# Substitutions in a minibinder against a Catenovulum YaeQ family protein

The starting design was a helical minibinder of 65 residues, modelled against a YaeQ family protein from Catenovulum.

Target sequence: MADGSTIIKADINVSHIDSQDFLTRSEILAVHQAESNQHLVQRILAWAIFRHQQLQMSKAICIGDEPDLFVKRNDVQFEHWIEVDQLSLDRLEKAEAKSEHVWLFYCDQQKAQKLHKLINKHPNLQLVEYDADLVESLSQLVSKNLSWSVMIDHDLLTVAAGDAFFQSKLTLFHPLTVPALDLIH

Starting binder: MRREIRRLRRELDEVERLGPELADQVDLIRVFIDEAERHGPTPSLTRRLRKQVRGAQQRLRELNQ

Predicted complex (target, then binder):
Amino acid sequence: MADGSTIIKADINVSHIDSQDFLTRSEILAVHQAESNQHLVQRILAWAIFRHQQLQMSKAICIGDEPDLFVKRNDVQFEHWIEVDQLSLDRLEKAEAKSEHVWLFYCDQQKAQKLHKLINKHPNLQLVEYDADLVESLSQLVSKNLSWSVMIDHDLLTVAAGDAFFQSKLTLFHPLTVPALDLIH
Amino acid sequence: MRREIRRLRRELDEVERLGPELADQVDLIRVFIDEAERHGPTPSLTRRLRKQVRGAQQRLRELNQ
Repeated sequence: MADGSTIIKADINVSHIDSQDFLTRSEILAVHQAESNQHLVQRILAWAIFRHQQLQMSKAICIGDEPDLFVKRNDVQFEHWIEVDQLSLDRLEKAEAKSEHVWLFYCDQQKAQKLHKLINKHPNLQLVEYDADLVESLSQLVSKNLSWSVMIDHDLLTVAAGDAFFQSKLTLFHPLTVPALDLIH
Repeated sequence: MRREIRRLRRELDEVERLGPELADQVDLIRVFIDEAERHGPTPSLTRRLRKQVRGAQQRLRELNQ
């Protein structure tokens, strides 16, 4: 089908403890038939966690050359290029050519293995690992109307999704100097 | 610990009363206060909630300047 997307309304309220930032994100999400619930959850979590007011989600998820989430610098360059679930070396090369910072948010360590081996050669690459149990649990709660409340305290992520309540840790991997780390803390 | 959580709820309600434009922030903190009461507050969660309420109180002071 040329248009195999479903529609999900997502309302996400986020509090960052150390910075005392409160962030409300509300969006109508098109979810392509090829996008798994695990990929969607990781995309929404990245959207909640990343503290840039200019953050956008791509409308062409699972296809095309666009990042999964991004912050534009101008018409042709990105301040932040954000990938969810996996990032191939070819795509990393393309992202770095167009972006000041590149991010991968993932939960499967095997999918990030090659990037971990190369991370010291890529000073503007950041890797953010979710707890796989959190992603699986939230994947089972995906519905047409999502309303999550998220509290972030350094590496501790607390999520309230309906009656469900989760606490888990994020793990951040980065080169020695990373000017963008404040966007998650 | 339940007394502390009830106190934080009352303080948060006062923030909302005095600063209705903070309602979304207050509602978010209230979600986690409700979860703390339902699941039993821990010292760690209580500290985080106290910090959140104080942050909302500070935001209220900034609005009134």

The binder laid its second and third helices against a surface formed mainly of strands. On helix 2, Leu28 and Phe32 made the broadest contacts, covering a region between target Phe22 and Phe165. On helix 3, Arg48, Lys51 and Gln52 gathered around target Ile17.

All structures and outcomes here were computed, and no affinity was measured. Each mutant was built on, and compared with, the best design so far, termed the template.

## 1. Mutant p.Phe32Ser

Binder Phe32 lay against target Ser149, Val150, Met151, Thr158, Ala160 and Phe165. With serine here, binding was expected to be much weaker than the template's. No reliable pose emerged, probably because a small polar side chain could not cover this largely nonpolar patch.

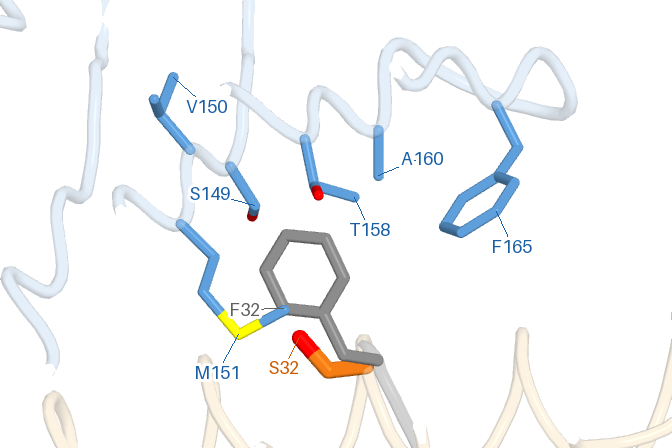
Change p.Phe32Ser laid onto the template's pose near target Met151, Thr158 and Phe165, with the old side chain gray, the new one orange and target residues blue. Here and below, any dashes link polar atoms that lie close in one sampled model; some don't hold up in repeat predictions, and the text doesn't count them.

## 2. Mutant p.Val31Leu

Binder Val31, on helix 2, rested on target Ser149. The prediction for leucine came out worse than for the template. The complex could not be modelled with confidence, and the longer side chain may have fitted poorly so close to the strand.

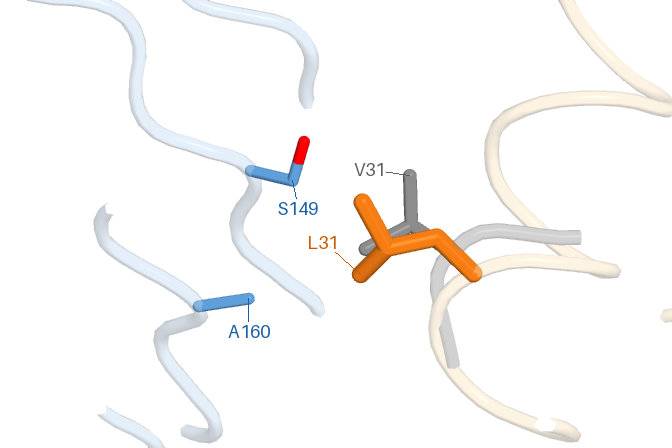
Change p.Val31Leu beside target Ser149 and Ala160.

## 3. Mutant p.Arg48Met

Binder Arg48 reached target Ile17, Met151, Asp153 and Leu156. The methionine mutant showed essentially unchanged predicted binding and was not retained. Met48 contacted target Ile17, Met151 and Thr158, while binder Lys51 moved its salt bridge from target Asp18 to Asp153. Methionine may have stood in for arginine's aliphatic stem, with the lysine supplying charge.

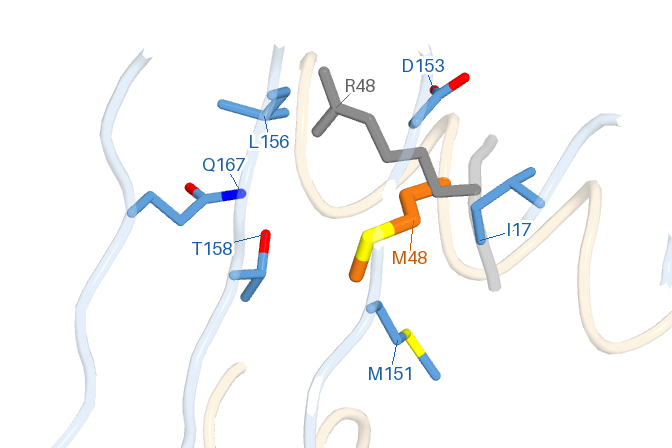
Change p.Arg48Met among target Ile17, Met151, Asp153, Leu156 and Thr158.

## 4. Mutant p.Leu28Pro

Binder Leu28 touched target Asn13, Val14, Ser15, Phe22 and Ser149. The proline mutant was predicted to bind less avidly than the template. Its placement was uncertain. Proline lacks a backbone amide hydrogen and probably distorted helix 2.

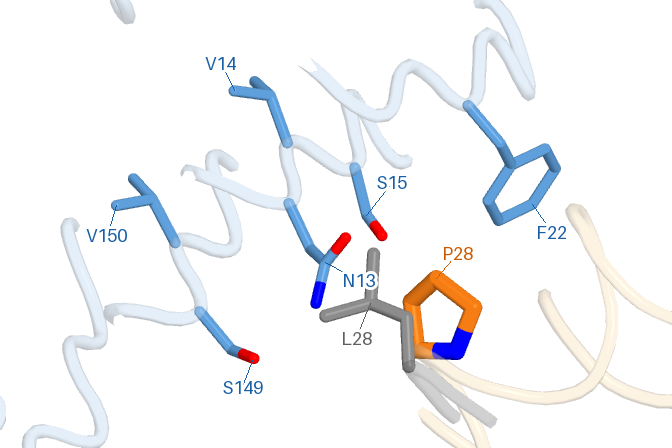
Change p.Leu28Pro facing target Asn13, Ser15, Phe22 and Ser149.

## 5. Mutant p.Glu35His

Binder Glu35, on helix 2, leaned on target Phe165. With histidine, modelled binding strength appeared higher, and this mutant became the template. His35 kept that contact, although the binder lost others, from Leu28 to target Ser149, Arg48 to target Met151 and Lys51 to target Asp18. The contacts alone did not explain the gain, but an imidazole may suit an aromatic neighbour and nearby target Asp163 better than a carboxylate does.

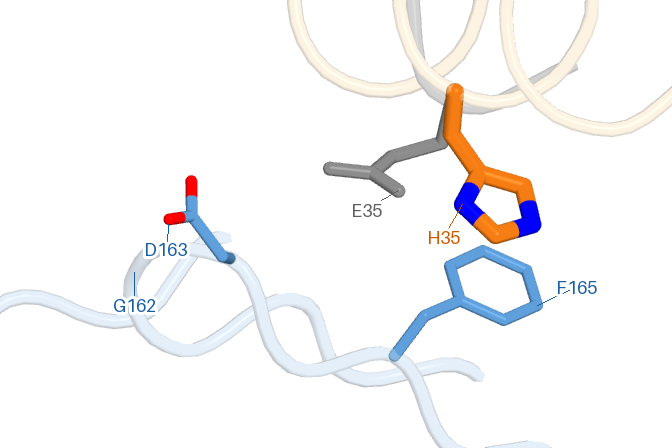
Change p.Glu35His near target Gly162, Asp163 and Phe165.

## 6. Mutant p.Ser44Pro with p.Arg48Tyr

On helix 3, binder Ser44 grazed target Leu156, while Arg48 contacted target Ile17 and Leu156 and now formed a salt bridge with target Asp153. For this pair, expected binding was far weaker than the template's. No dependable pose was found. Proline could have disturbed the helix, or the rigid tyrosine could have fitted badly; the effects were not separated.

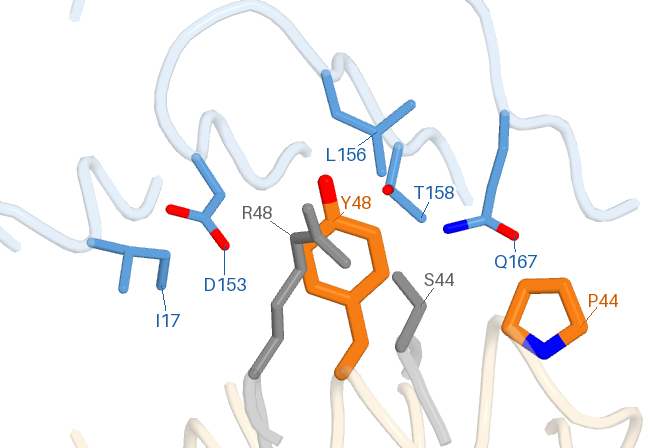
Changes p.Ser44Pro and p.Arg48Tyr near target Ile17, Asp153 and Leu156.

## 7. Mutant p.Leu28Met with p.Gly55Asp

Binder Leu28 lay on target Asn13, Val14, Ser15 and Phe22, and Gly55, on helix 3, only brushed target Gln20. Against the template, the computed result was much worse. The binder's position was unresolved. Methionine might have packed differently, or aspartate might have added bulk and charge where glycine left little room.

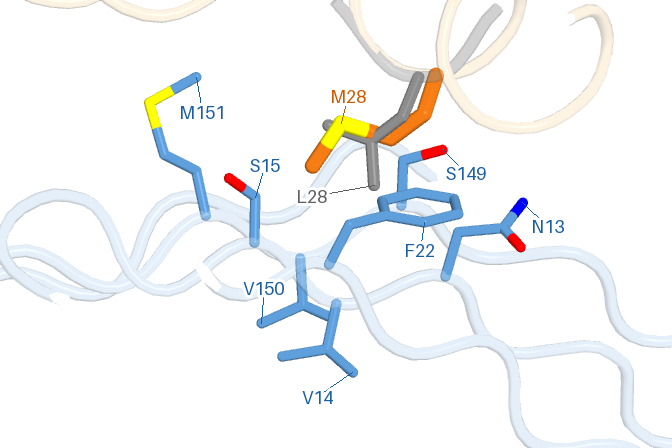
Change p.Leu28Met facing target Asn13, Val14, Ser15 and Phe22.

## 8. Mutant p.Asp24Leu with p.Leu28Met

Binder Asp24, on helix 2, touched target Phe22, which Leu28 also contacted along with target Asn13, Val14 and Ser15. This mutant showed about the same predicted binding, so the template was kept. Leu24 made no consistent contact, Met28 retained all but target Val14, and binder Arg48 regained target Met151. Methionine thus seemed tolerable, which pointed to p.Gly55Asp as the likelier cause of the loss in mutant 7, although that change was never tested alone.

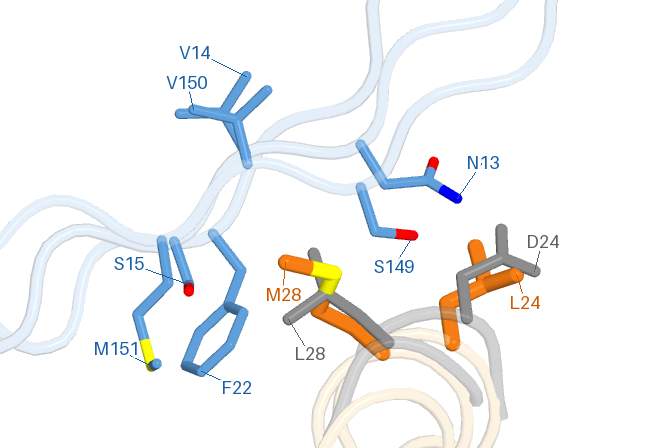
Changes p.Asp24Leu and p.Leu28Met near target Asn13, Ser15 and Phe22.

## 9. Mutant p.Gln25Arg with p.His39Arg

Toward opposite ends of helix 2, binder Gln25 rested on target Phe22 and His39 had no persistent partner. The double mutant was predicted to bind far more avidly and became the template.

Arg25 kept the contact with target Phe22 and hydrogen-bonded to the backbone of target Gln20. Arg39 lay against target Phe165 and hydrogen-bonded to the backbone of target Asp163. Binder His35 gained a hydrogen bond to the backbone of target Gly162 and contact with target Asp163, while binder Gln52 gained a hydrogen bond to target Gln20. Arginine can lie along an aromatic ring while reaching a carbonyl, which may have secured both ends of the helix. Neither change could be credited individually.

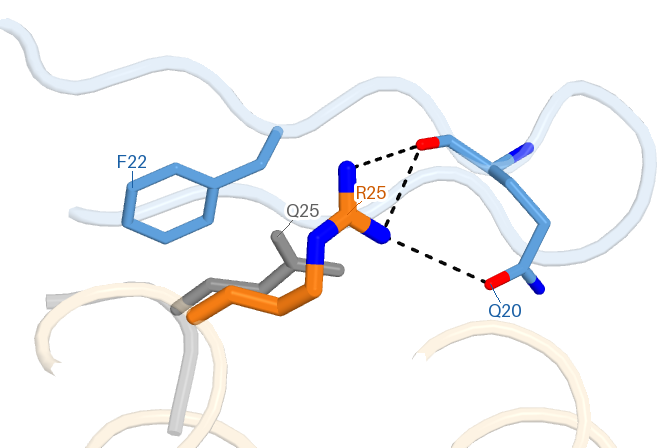
Change p.Gln25Arg beside target Gln20 and Phe22.

## 10. Mutant p.Leu28Val with p.His35Tyr

Binder Leu28 still covered target Asn13, Val14, Ser15 and Phe22, while His35 bonded to the backbone of target Gly162 and touched target Asp163 and Phe165. Computed binding strength appeared far lower than the template's. No trustworthy pose resulted. Valine is shorter and less suited to helices, and tyrosine may have been too large to preserve the hydrogen bond; either could have contributed.

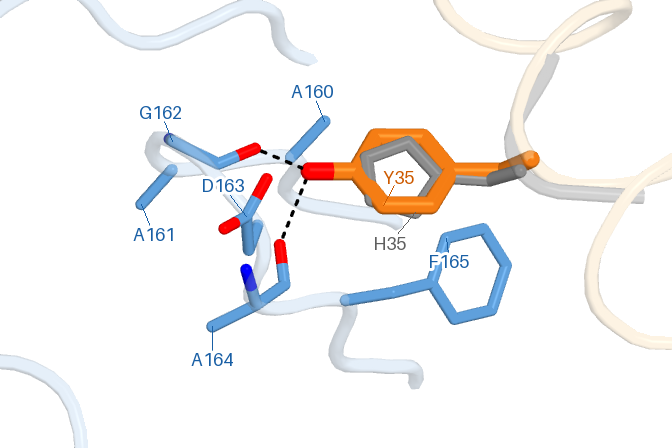
Change p.His35Tyr near target Gly162, Asp163 and Phe165.

## 11. Mutant p.Val31Leu

This change was repeated on the current template, where binder Val31 still met target Ser149. Binding was expected to be much weaker than the template's. Despite its size, Leu31 only skimmed target Ser149 and Ala160. Together with mutant 2, this suggested that the site accommodated compact valine more readily than leucine.

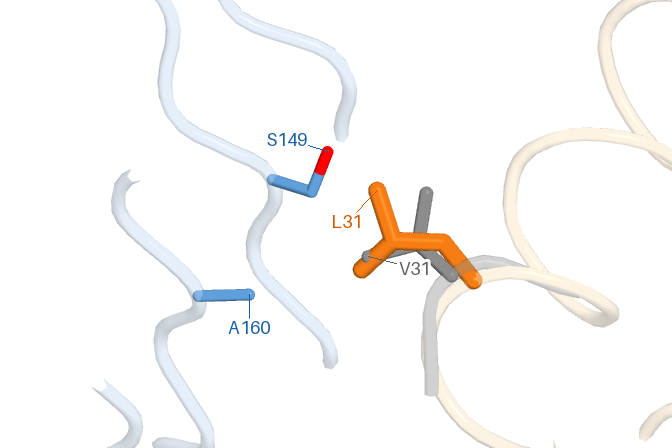
Change p.Val31Leu next to target Ser149 and Ala160.

## 12. Mutant p.Leu28Asp

Binder Leu28 faced a partly polar site comprising target Asn13, Val14, Ser15 and Phe22. The prediction for aspartate was far better than for the template, which this mutant replaced.

Asp28 hydrogen-bonded to target Asn13 and Ser149 and stayed against target Phe22. Binder Val31 lost contact with target Ser149, and binder Phe32 with target Phe165. The carboxylate probably satisfied amide and hydroxyl donors that leucine or methionine could only cover, outweighing the lost packing.

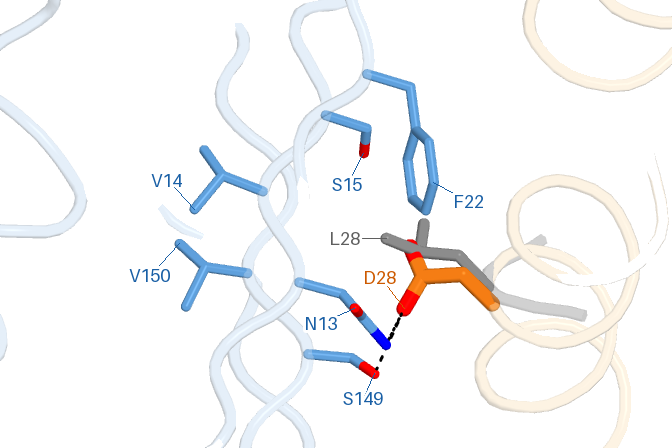
Change p.Leu28Asp facing target Asn13, Phe22 and Ser149.

## 13. Mutant p.Phe32Tyr with p.Arg38Phe

Binder Phe32 sat on target Ser149, Val150, Met151, Thr158 and Ala160, whereas Arg38, also on helix 2, had no lasting contact. The pair showed much poorer predicted binding, and the template stood. No convincing pose was obtained. Burial of the tyrosine hydroxyl was a plausible cause, but an effect of p.Arg38Phe could not be excluded.

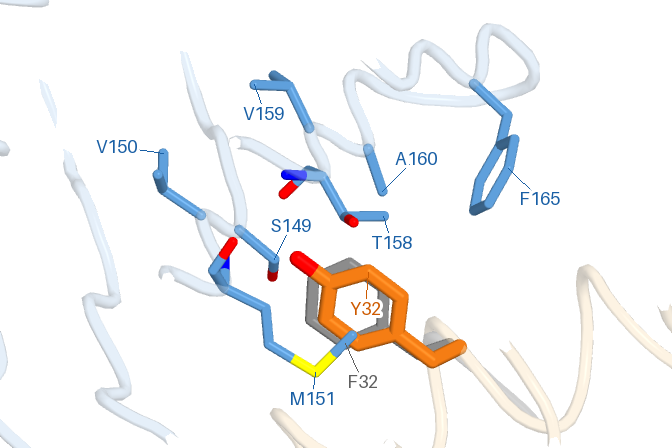
Change p.Phe32Tyr laid onto the template's pose near target Ser149, Met151, Thr158 and Ala160.

## 14. Mutant p.Arg39Tyr

In this template, binder Arg39 lay against target Phe165. The tyrosine mutant was predicted to bind less avidly. Tyr39 made only glancing contact with target Asp163, and a new salt bridge from binder Arg38 to that aspartate did not appear to compensate. Arginine's flexible reach probably suited this edge better than a rigid ring.

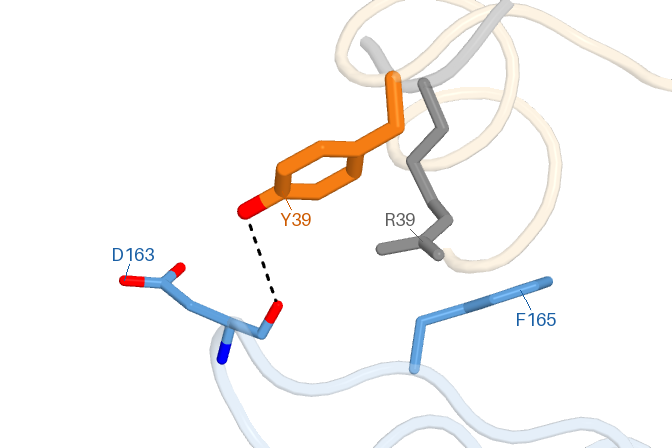
Change p.Arg39Tyr near target Asp163 and Phe165.

## 15. Mutant p.Leu45Ala with p.Arg59Met

On helix 3, binder Leu45 contacted target Phe165, and Arg59 lightly touched target Gln20. Modelled binding strength appeared far lower than the template's. The pose was poorly defined. Alanine may have left a gap against the target's ring or within the binder, although the contribution of p.Arg59Met remained unknown.

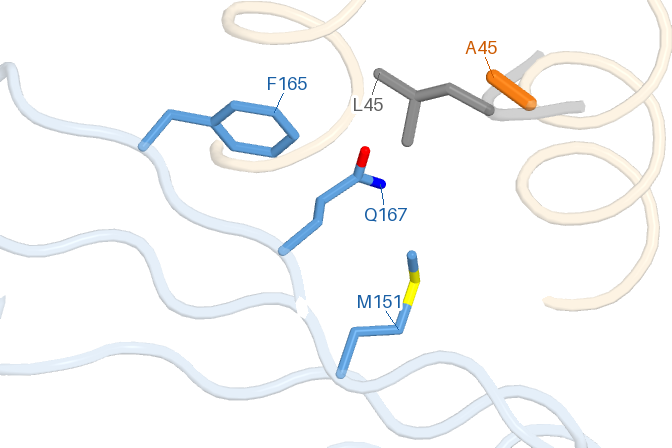
Change p.Leu45Ala near target Met151, Phe165 and Gln167.

## What the predictions favored

The best design was mutant 12, carrying p.Gln25Arg, p.Leu28Asp, p.Glu35His and p.His39Arg. Its interface was modelled with confidence, and its predicted binding far exceeded that of the starting design.

Final binder: MRREIRRLRRELDEVERLGPELADRVDDIRVFIDHAERRGPTPSLTRRLRKQVRGAQQRLRELNQ

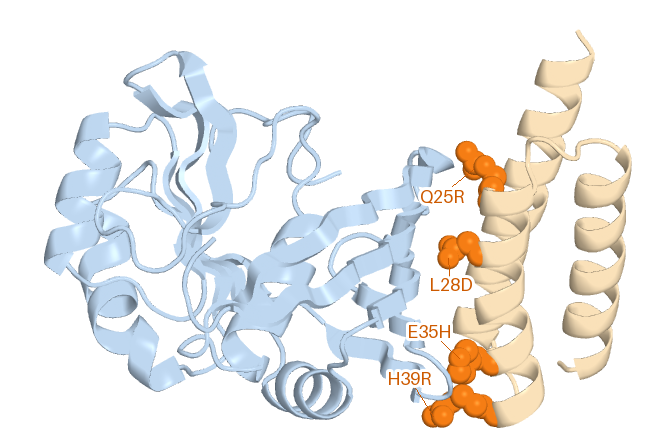
The whole final complex, with the target pale blue, the binder pale orange and side chains that differ from the start as orange spheres.

The predictions favored a nonpolar centre flanked by specific polar contacts. On binder helix 2, this meant phenylalanine at 32 over target Met151, Thr158 and Ala160, aspartate at 28 to accept hydrogen bonds from target Asn13 and Ser149, and compact valine at 31. Histidine suited position 35 beside the loop at target Gly162. Arginines at 25 and 39, introduced together, lay against target Phe22 and Phe165, respectively.

On binder helix 3, a long, flexible side chain, arginine or methionine, suited position 48 near target Ile17 and Met151. The best design also kept Leu45 against target Phe165, Lys51 against target Ile17, and Gln52 hydrogen-bonded to target Ser15 and Gln20, although none was tested alone.

Among single changes to the binder, the predictions disfavored proline at 28, leucine at 31, serine at 32 and tyrosine at 39. Tyrosine at 32, 35 or 48, proline at 44, alanine at 45 and aspartate at 55 also warranted caution, though each was seen only alongside another change.